# Substitutions in a minibinder against a DPANN FAD-binding protein

The target, an FAD-binding domain-containing protein from the DPANN group, possibly a single domain of it: MINIIGAGPAGSYTAYLLSKKGREVNVFEEHKKIGLPIQCAGVTTSLLESMIKLKKDVVVNKINKARIFSPNKKFIEVNLKEKNLVIDRNKFDNQIADMAKKQGAKFFLNSKFITNKNNYVAIKNNNRIKKIKFDYLIGADGPLSQVAKSNNLYKKREFWQGIQARVNLKNNNMIEFYPYFGTYAWVVPENKDVARVGLVSQRYTNVLFKNFLFKFKKIKQKDIIEHQGGIIPQHNPWIKTQKDNIYLVGDAACQVKATTGGGIIQSLIASKALVDSIKNNKKYGIEWRKLLGKELYAHYKSRKMMDKFKEKDWNKLVKEINKDVLENNDRDNISVMITKLLMKKPSLLYFAKHLI

The starting 82-residue minibinder: MSRAAKAEAAVLVYFLFHPSKEARKRMRKFLRRYFPPGDRKAEREILKALGEARRAIYSGDPEAEREFREAEKIVRDYFRRR

Structure prediction before any mutation:
């Protein structure tokens, strides 16, 4: 019996893969409905489509134009060969859960993981606690993972707070990025009349969001359709993700891109590594790092560098970065992008001064 | 750039090209361009950065261990030059 805590993409996809291989799988979800962590805008790449055939209503928009702004009000405008997918995370999370259910995985909503001891999980449902035996326990329970805490796998963690609103905003189907506002801020169209507007920050996120929304973008309160928010873990390259038969995957394992907080694709890849490790008696920490370790480490170093940028550094980067490299490369493979940027303009090594 | 920042950059140059003949060639070129031979402090900083990257990327992978040993050899050989 395999017990998975959390029904987000990582938990549900792991359940799907395990059930497809004939394993008995329970998924315990604390909430009454599947599908609610904030993601940094719900934007991903076409790589997701190669991994999962998305239902039509999951993909809200496809966008190939973006502007990246600097503090001096200049920008670089890019036409991306690979379209960005704007997804409805609620529908996406439910599609993955449905895939797992169709393979025989059992989902238990309103079911909160409390702790584990001696290969039993304590699950709270309707103010009652049930103890359920497991052969494997998988924590897919988000950035504040109780599975991690219960098993000395949580350690020290850093987080961003993300805030986003869906707003009535006429637009030209173009993504806007403001890498200097908060940790970064965005405008992401859903259609010609509606956009997602948000930012992430470590501190003062509510104040920064109000300033971005009402003062900087001049959006009015009456145009706000919906608020969204959540916490996003920062990647820890040295994180321990397994103890005996207890595993962490996705946000619970901090398996996120440190530059943007994105982790959907990374979670799906980590889920494949986890399932392979269970099936073939491999060390999961090694296996997911073979697939993701280099790229997530490159993101981690890039974030550490960018967090030290002053306005002049952002102005210089936006002025000097090679447009063609941005347009023709996969954001999920930042190591290739960085390599090509440095080949085109070696003076970009100037920014390495911030790596310390 | 400080010595520590150059050391981090050297490590990133090696890993961004994926450990290979080309990555080793580019690392040697980077060392020649940015570090005087005989700078023992730079050598220590680069080896330290390599160790941190190894633990982050490929902890326990035998193939990666060989690749890290090759990178260490390149670094040690360079800083023993005159």

The site lay mainly on target helices, including R289, K294, Y297, K301, S335 to M343 and L349 to L355, with P237 and W238 contributed by a loop. The binder approached it chiefly through helices 1 and 3. All structures and binding changes were computed, not measured, and reflect how a model rated each variant's interface.

Each mutant was made from, and compared with, the best design so far, called the working design.

## L to H at position 16

Binder L16, in helix 1, lay against target S335 and I338 and made a backbone hydrogen bond to T339. With histidine, predicted affinity fell sharply. The model could not place the mutant reliably, perhaps because a polar ring suited this partly nonpolar patch poorly.

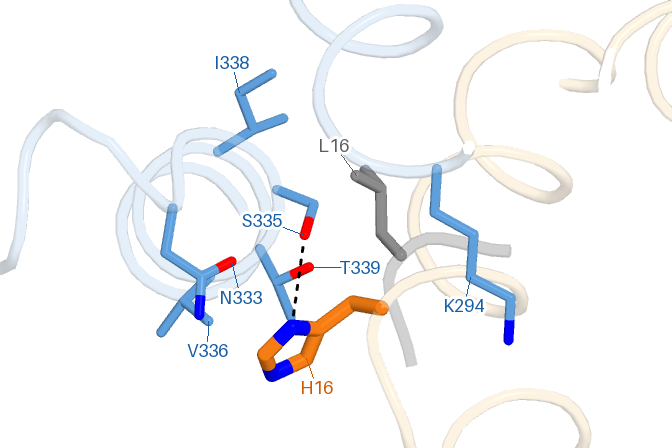
L to H at position 16 near target S335, I338 and T339, with the old side chain gray, the new one orange and target residues blue. Each close-up shows one of several predicted models, with close polar atoms joined by dashes; the text goes by what most predictions agree on, which may be fewer bonds.

## A to R at position 53

Binder A53, in helix 3, rested on target Y297. The arginine mutant underperformed badly in silico. No dependable binding mode emerged, suggesting that a long, charged side chain did not fit against the ring.

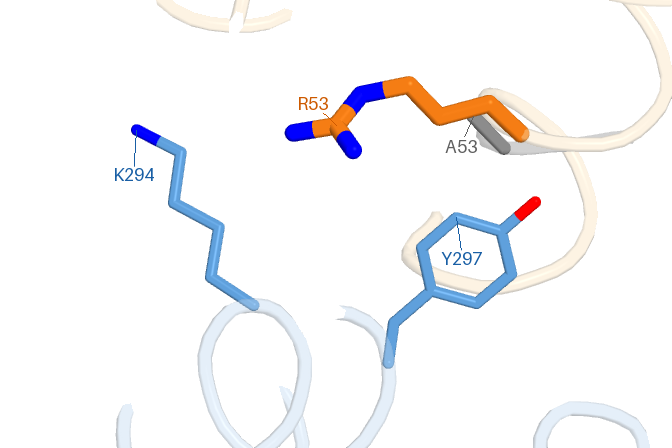
A to R at position 53, with target K294 and Y297.

## Y to F at position 34

In helix 2, binder Y34 contacted target L349. Removing its hydroxyl gave a predicted loss. F34 still met L349, so the contacts did not explain the decline.

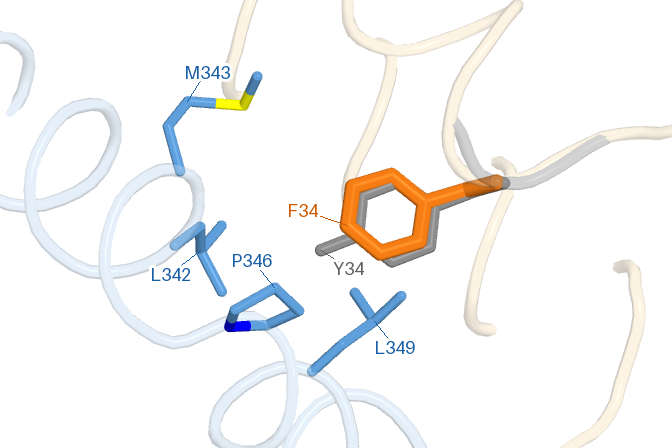
Y to F at position 34 near target M343 and L349, with the old binder overlaid on the new pose.

## A to L at position 53

Leucine replaced the binder alanine that faced target Y297. The result was a large predicted loss, with no reliable placement. Since an uncharged side chain fared as poorly as arginine, size was the likely obstacle.

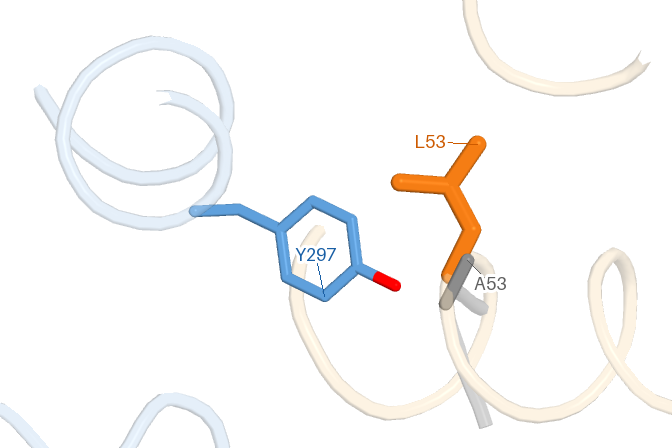
A to L at position 53, with target Y297.

## S to G at position 59

Binder S59, in the loop after helix 3, only grazed target I286. With glycine, predicted affinity rose, and this mutant became the working design. G59 itself just brushed I286 and R289, but contacts appeared elsewhere: binder L12 reached target Y297, H18 hydrogen-bonded to K294, and D61 settled on I286. Glycine's small size and backbone freedom may have let the binder seat more closely.

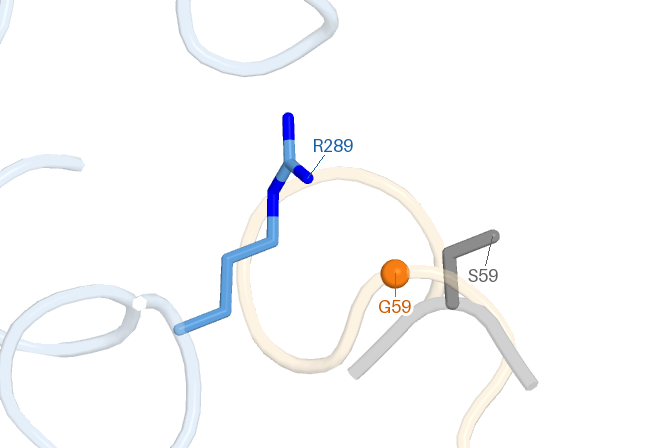
S to G at position 59, with target R289.

## E to Y at position 8

Binder E8, in helix 1, formed a salt bridge with target K301 and leaned on L355. Tyrosine lowered predicted affinity steeply. Y8 held no stable contact, binder M1 left target A352, and L12 left Y297 and K301. Losing the charge pair probably loosened this helix's hold.

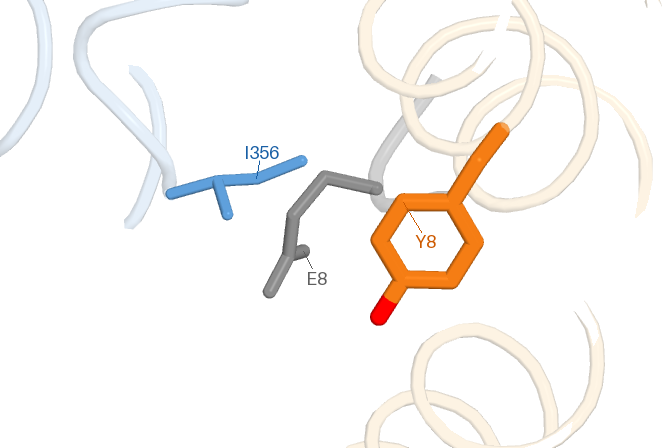
E to Y at position 8 near target I356, with the old binder overlaid on the new pose.

## E to R at position 52

Binder E52, in helix 3, made a backbone hydrogen bond to target W238. The arginine mutant outperformed the working design in silico and replaced it, carrying G59 forward. R52 kept the hydrogen bond and also lay against W238, although binder A4 lost touch with target I356. Arginine's long chain and flat, cationic tip pair well with tryptophan rings, a plausible source of the gain.

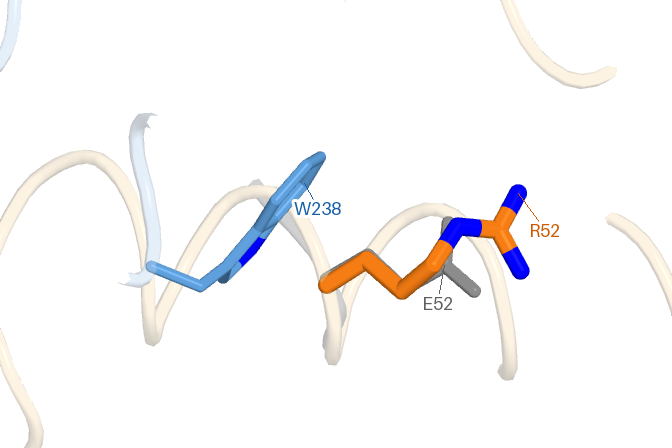
E to R at position 52, with target W238.

## Y to F at position 58

Binder Y58, at the end of helix 3, made only glancing contact with target I286 and R289. Phenylalanine left predicted affinity essentially unchanged and was not kept. The light contacts persisted, and binder A4 regained target I356. The hydroxyl apparently mattered little.

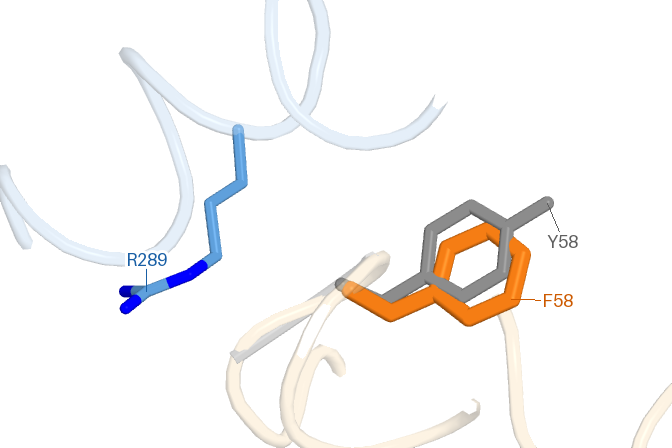
Y to F at position 58, with target R289.

## F to L at position 17

Binder F17, in the loop after helix 1, sat against target T339 and M343. The leucine mutant underperformed in silico. L17 lost M343 and only skimmed K294 and T339, while binder L16 gained a backbone hydrogen bond to K294. Leucine seemed too small to cover the surface the ring had occupied.

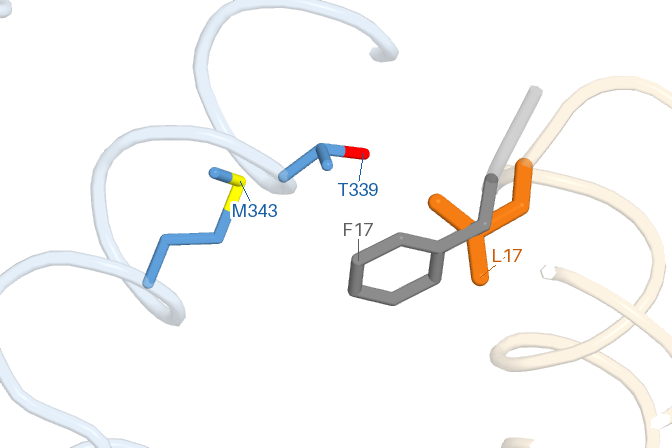
F to L at position 17, with target T339 and M343.

## A to G at position 53

This substitution removed the binder methyl group resting on target Y297. Predicted affinity fell, though less steeply than with arginine or leucine. G53 scarcely reached Y297. Binder L12 lost target L355, L16 lost S335, and F15 lost a backbone hydrogen bond to K294, while F17 engaged K294 and A4 met I356. Alanine probably filled a shallow space, and it also favors a helix more than glycine does.

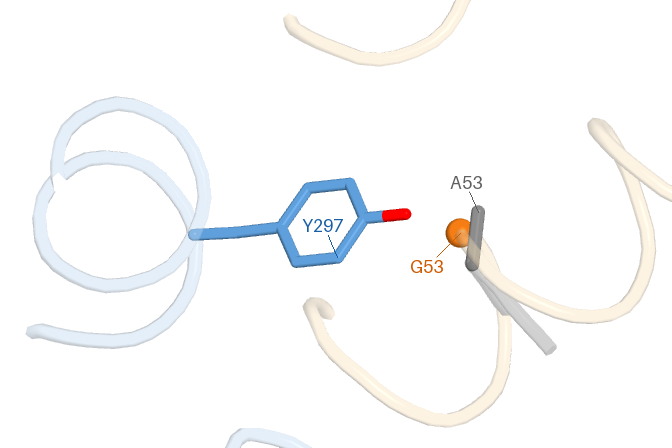
A to G at position 53, with target Y297.

## D to L at position 61

Binder loop residue D61 lay on target I286. Leucine brought a large predicted loss. The mutant had no trustworthy pose, so contacts offered no explanation. Aspartate may have stabilized the loop or complemented the nearby basic residues of the target.

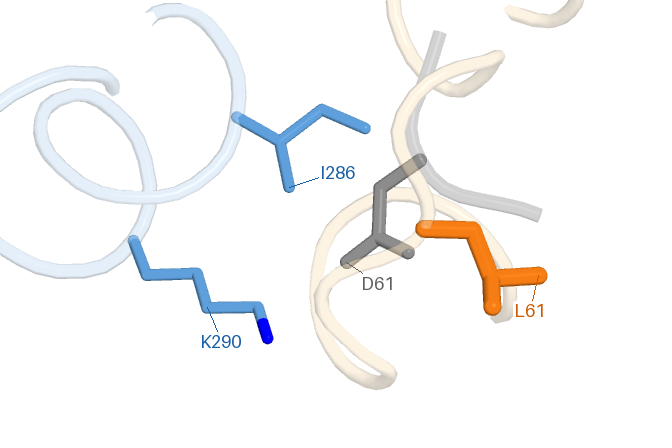
D to L at position 61 near target I286 and K290, with the mutant overlaid on the earlier design's pose.

## R to F at position 52

Binder R52 engaged target W238 through both packing and a backbone hydrogen bond. With phenylalanine, predicted affinity dropped sharply, and the model settled on no convincing complex. Glutamate and arginine had both been accommodated, so the position may need a flexible, polar side chain rather than a rigid ring.

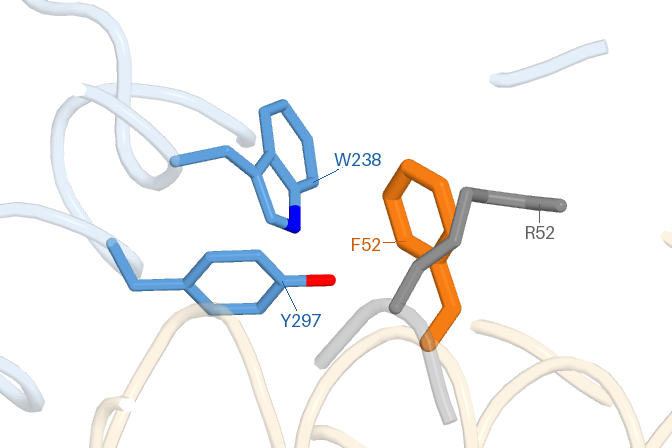
R to F at position 52, with target W238 and Y297.

## R to Q at position 26

Binder R26, in helix 2, had marginal contact with target M343. The glutamine mutant performed about equally in silico and was not adopted. Q26 was just as peripheral, suggesting that this charge contributed little.

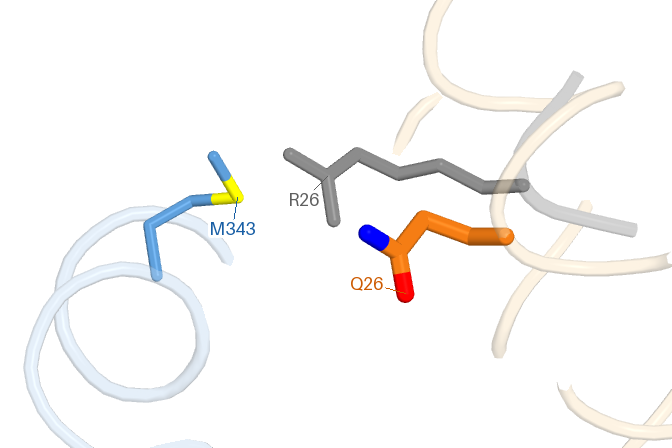
R to Q at position 26, with target M343.

## L to A at position 12

Binder L12, in helix 1, nestled among target Y297, K301 and L355. Shortening it to alanine produced a large predicted loss. A12 retained only K301, and the binder shifted: its A9 met target L355, F15 met Y297 and L16 met A298. Binder M1 and E8 lost their packing on A352 and L355, respectively, and F15 lost its hydrogen bond to K294. Leucine's nonpolar bulk likely held the helix in register.

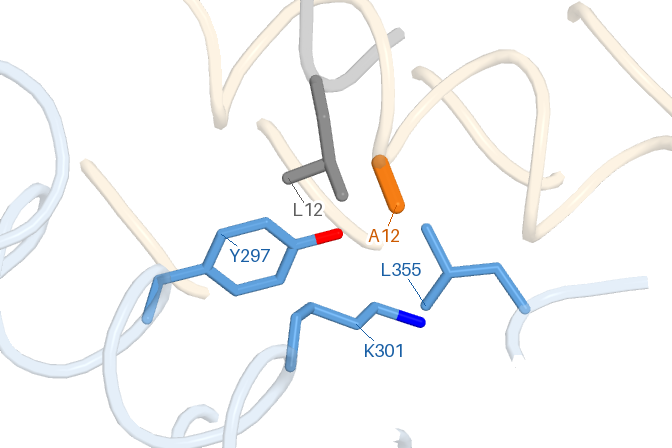
L to A at position 12, with target Y297, K301 and L355.

## F to V at position 17

Valine replaced the binder ring that covered target T339 and M343. Predicted affinity fell. V17 kept only a faint contact with T339, reinforcing the inference that smaller aliphatic side chains could not reach M343.

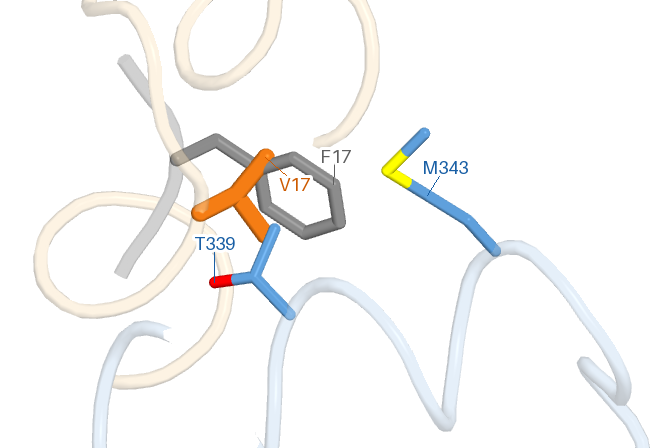
F to V at position 17, with target T339 and M343.

## E to Q at position 8

Glutamine preserved the shape of binder E8, which paired with target K301 and touched L355, but removed its charge. The mutant underperformed by a wide margin in silico. Q8 still touched L355 and hydrogen-bonded to K301. Together with the tyrosine result, this pointed to the negative charge itself as important.

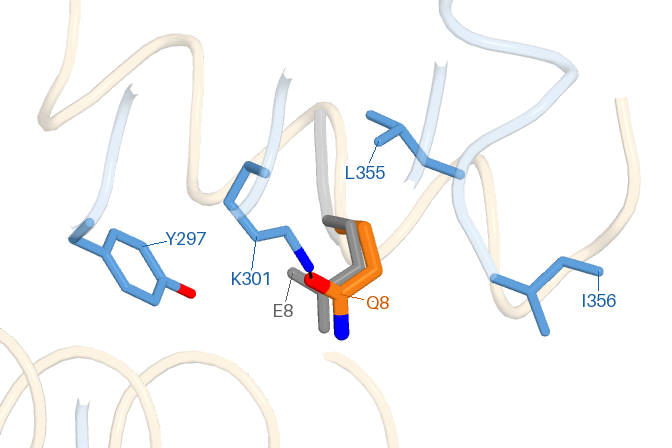
E to Q at position 8, with target Y297, K301, L355 and I356.

## G to Y at position 59

Binder G59 lightly touched target I286 and R289. Tyrosine caused a steep fall in predicted affinity, and no credible pose was found. Glycine had beaten serine, and serine had at least supported a defined complex, so this loop probably had little room or needed glycine's flexibility.

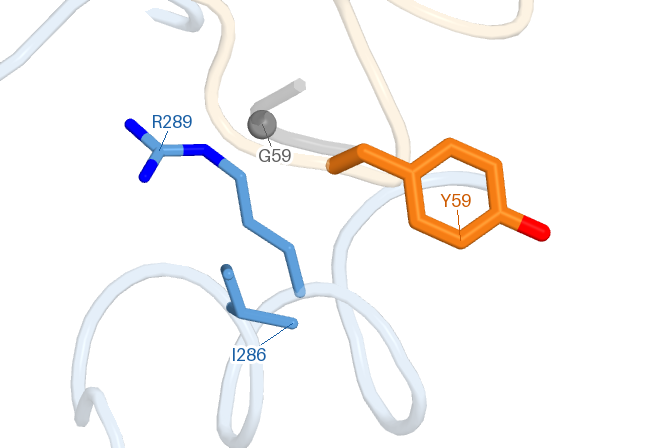
G to Y at position 59, with target I286 and R289.

## The resulting design

The best design overall combined S to G at position 59 with E to R at position 52: MSRAAKAEAAVLVYFLFHPSKEARKRMRKFLRRYFPPGDRKAEREILKALGRARRAIYGGDPEAEREFREAEKIVRDYFRRR

It far outperformed the starting design in silico, and its interface was predicted with confidence.

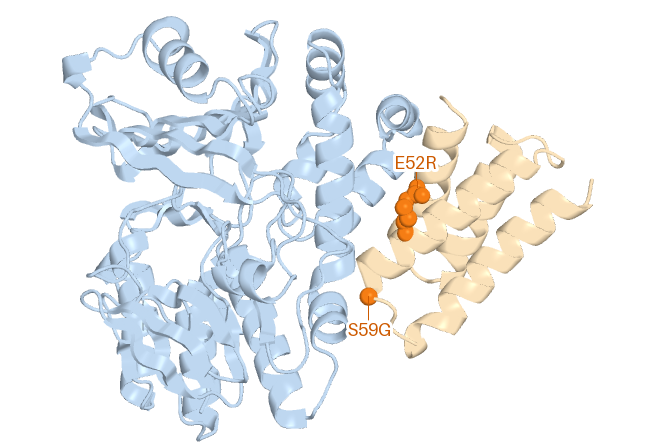
The whole final complex, with the target pale blue, the binder pale orange and the side chains that differ from the start as orange spheres.

## What the predictions favor at this site

On helix 1, the predictions favored an acidic residue at binder position 8 to pair with target K301, and leucine at 12 to fill the space among Y297, K301 and L355. Leucine at 16 and a large aromatic ring at 17 suited the target patch running from S335 to M343. Binder F15 and H18 supplied hydrogen bonds to target K294, though neither was varied.

On helix 3, the preferred residues were arginine at binder position 52 against target W238 and alanine at 53 against Y297, with the untested A56 and I57 also resting on that tyrosine. In the following loop, glycine at 59 and aspartate at 61 were favored near target I286.

The predictions argued against neutralizing binder position 8, shrinking 12 or 17, placing histidine at 16, and either enlarging or removing the side chain at 53. They also disfavored phenylalanine at 34 or 52, tyrosine at 59 and leucine at 61. Conservative substitutions at the peripheral positions 26 and 58 made little predicted difference.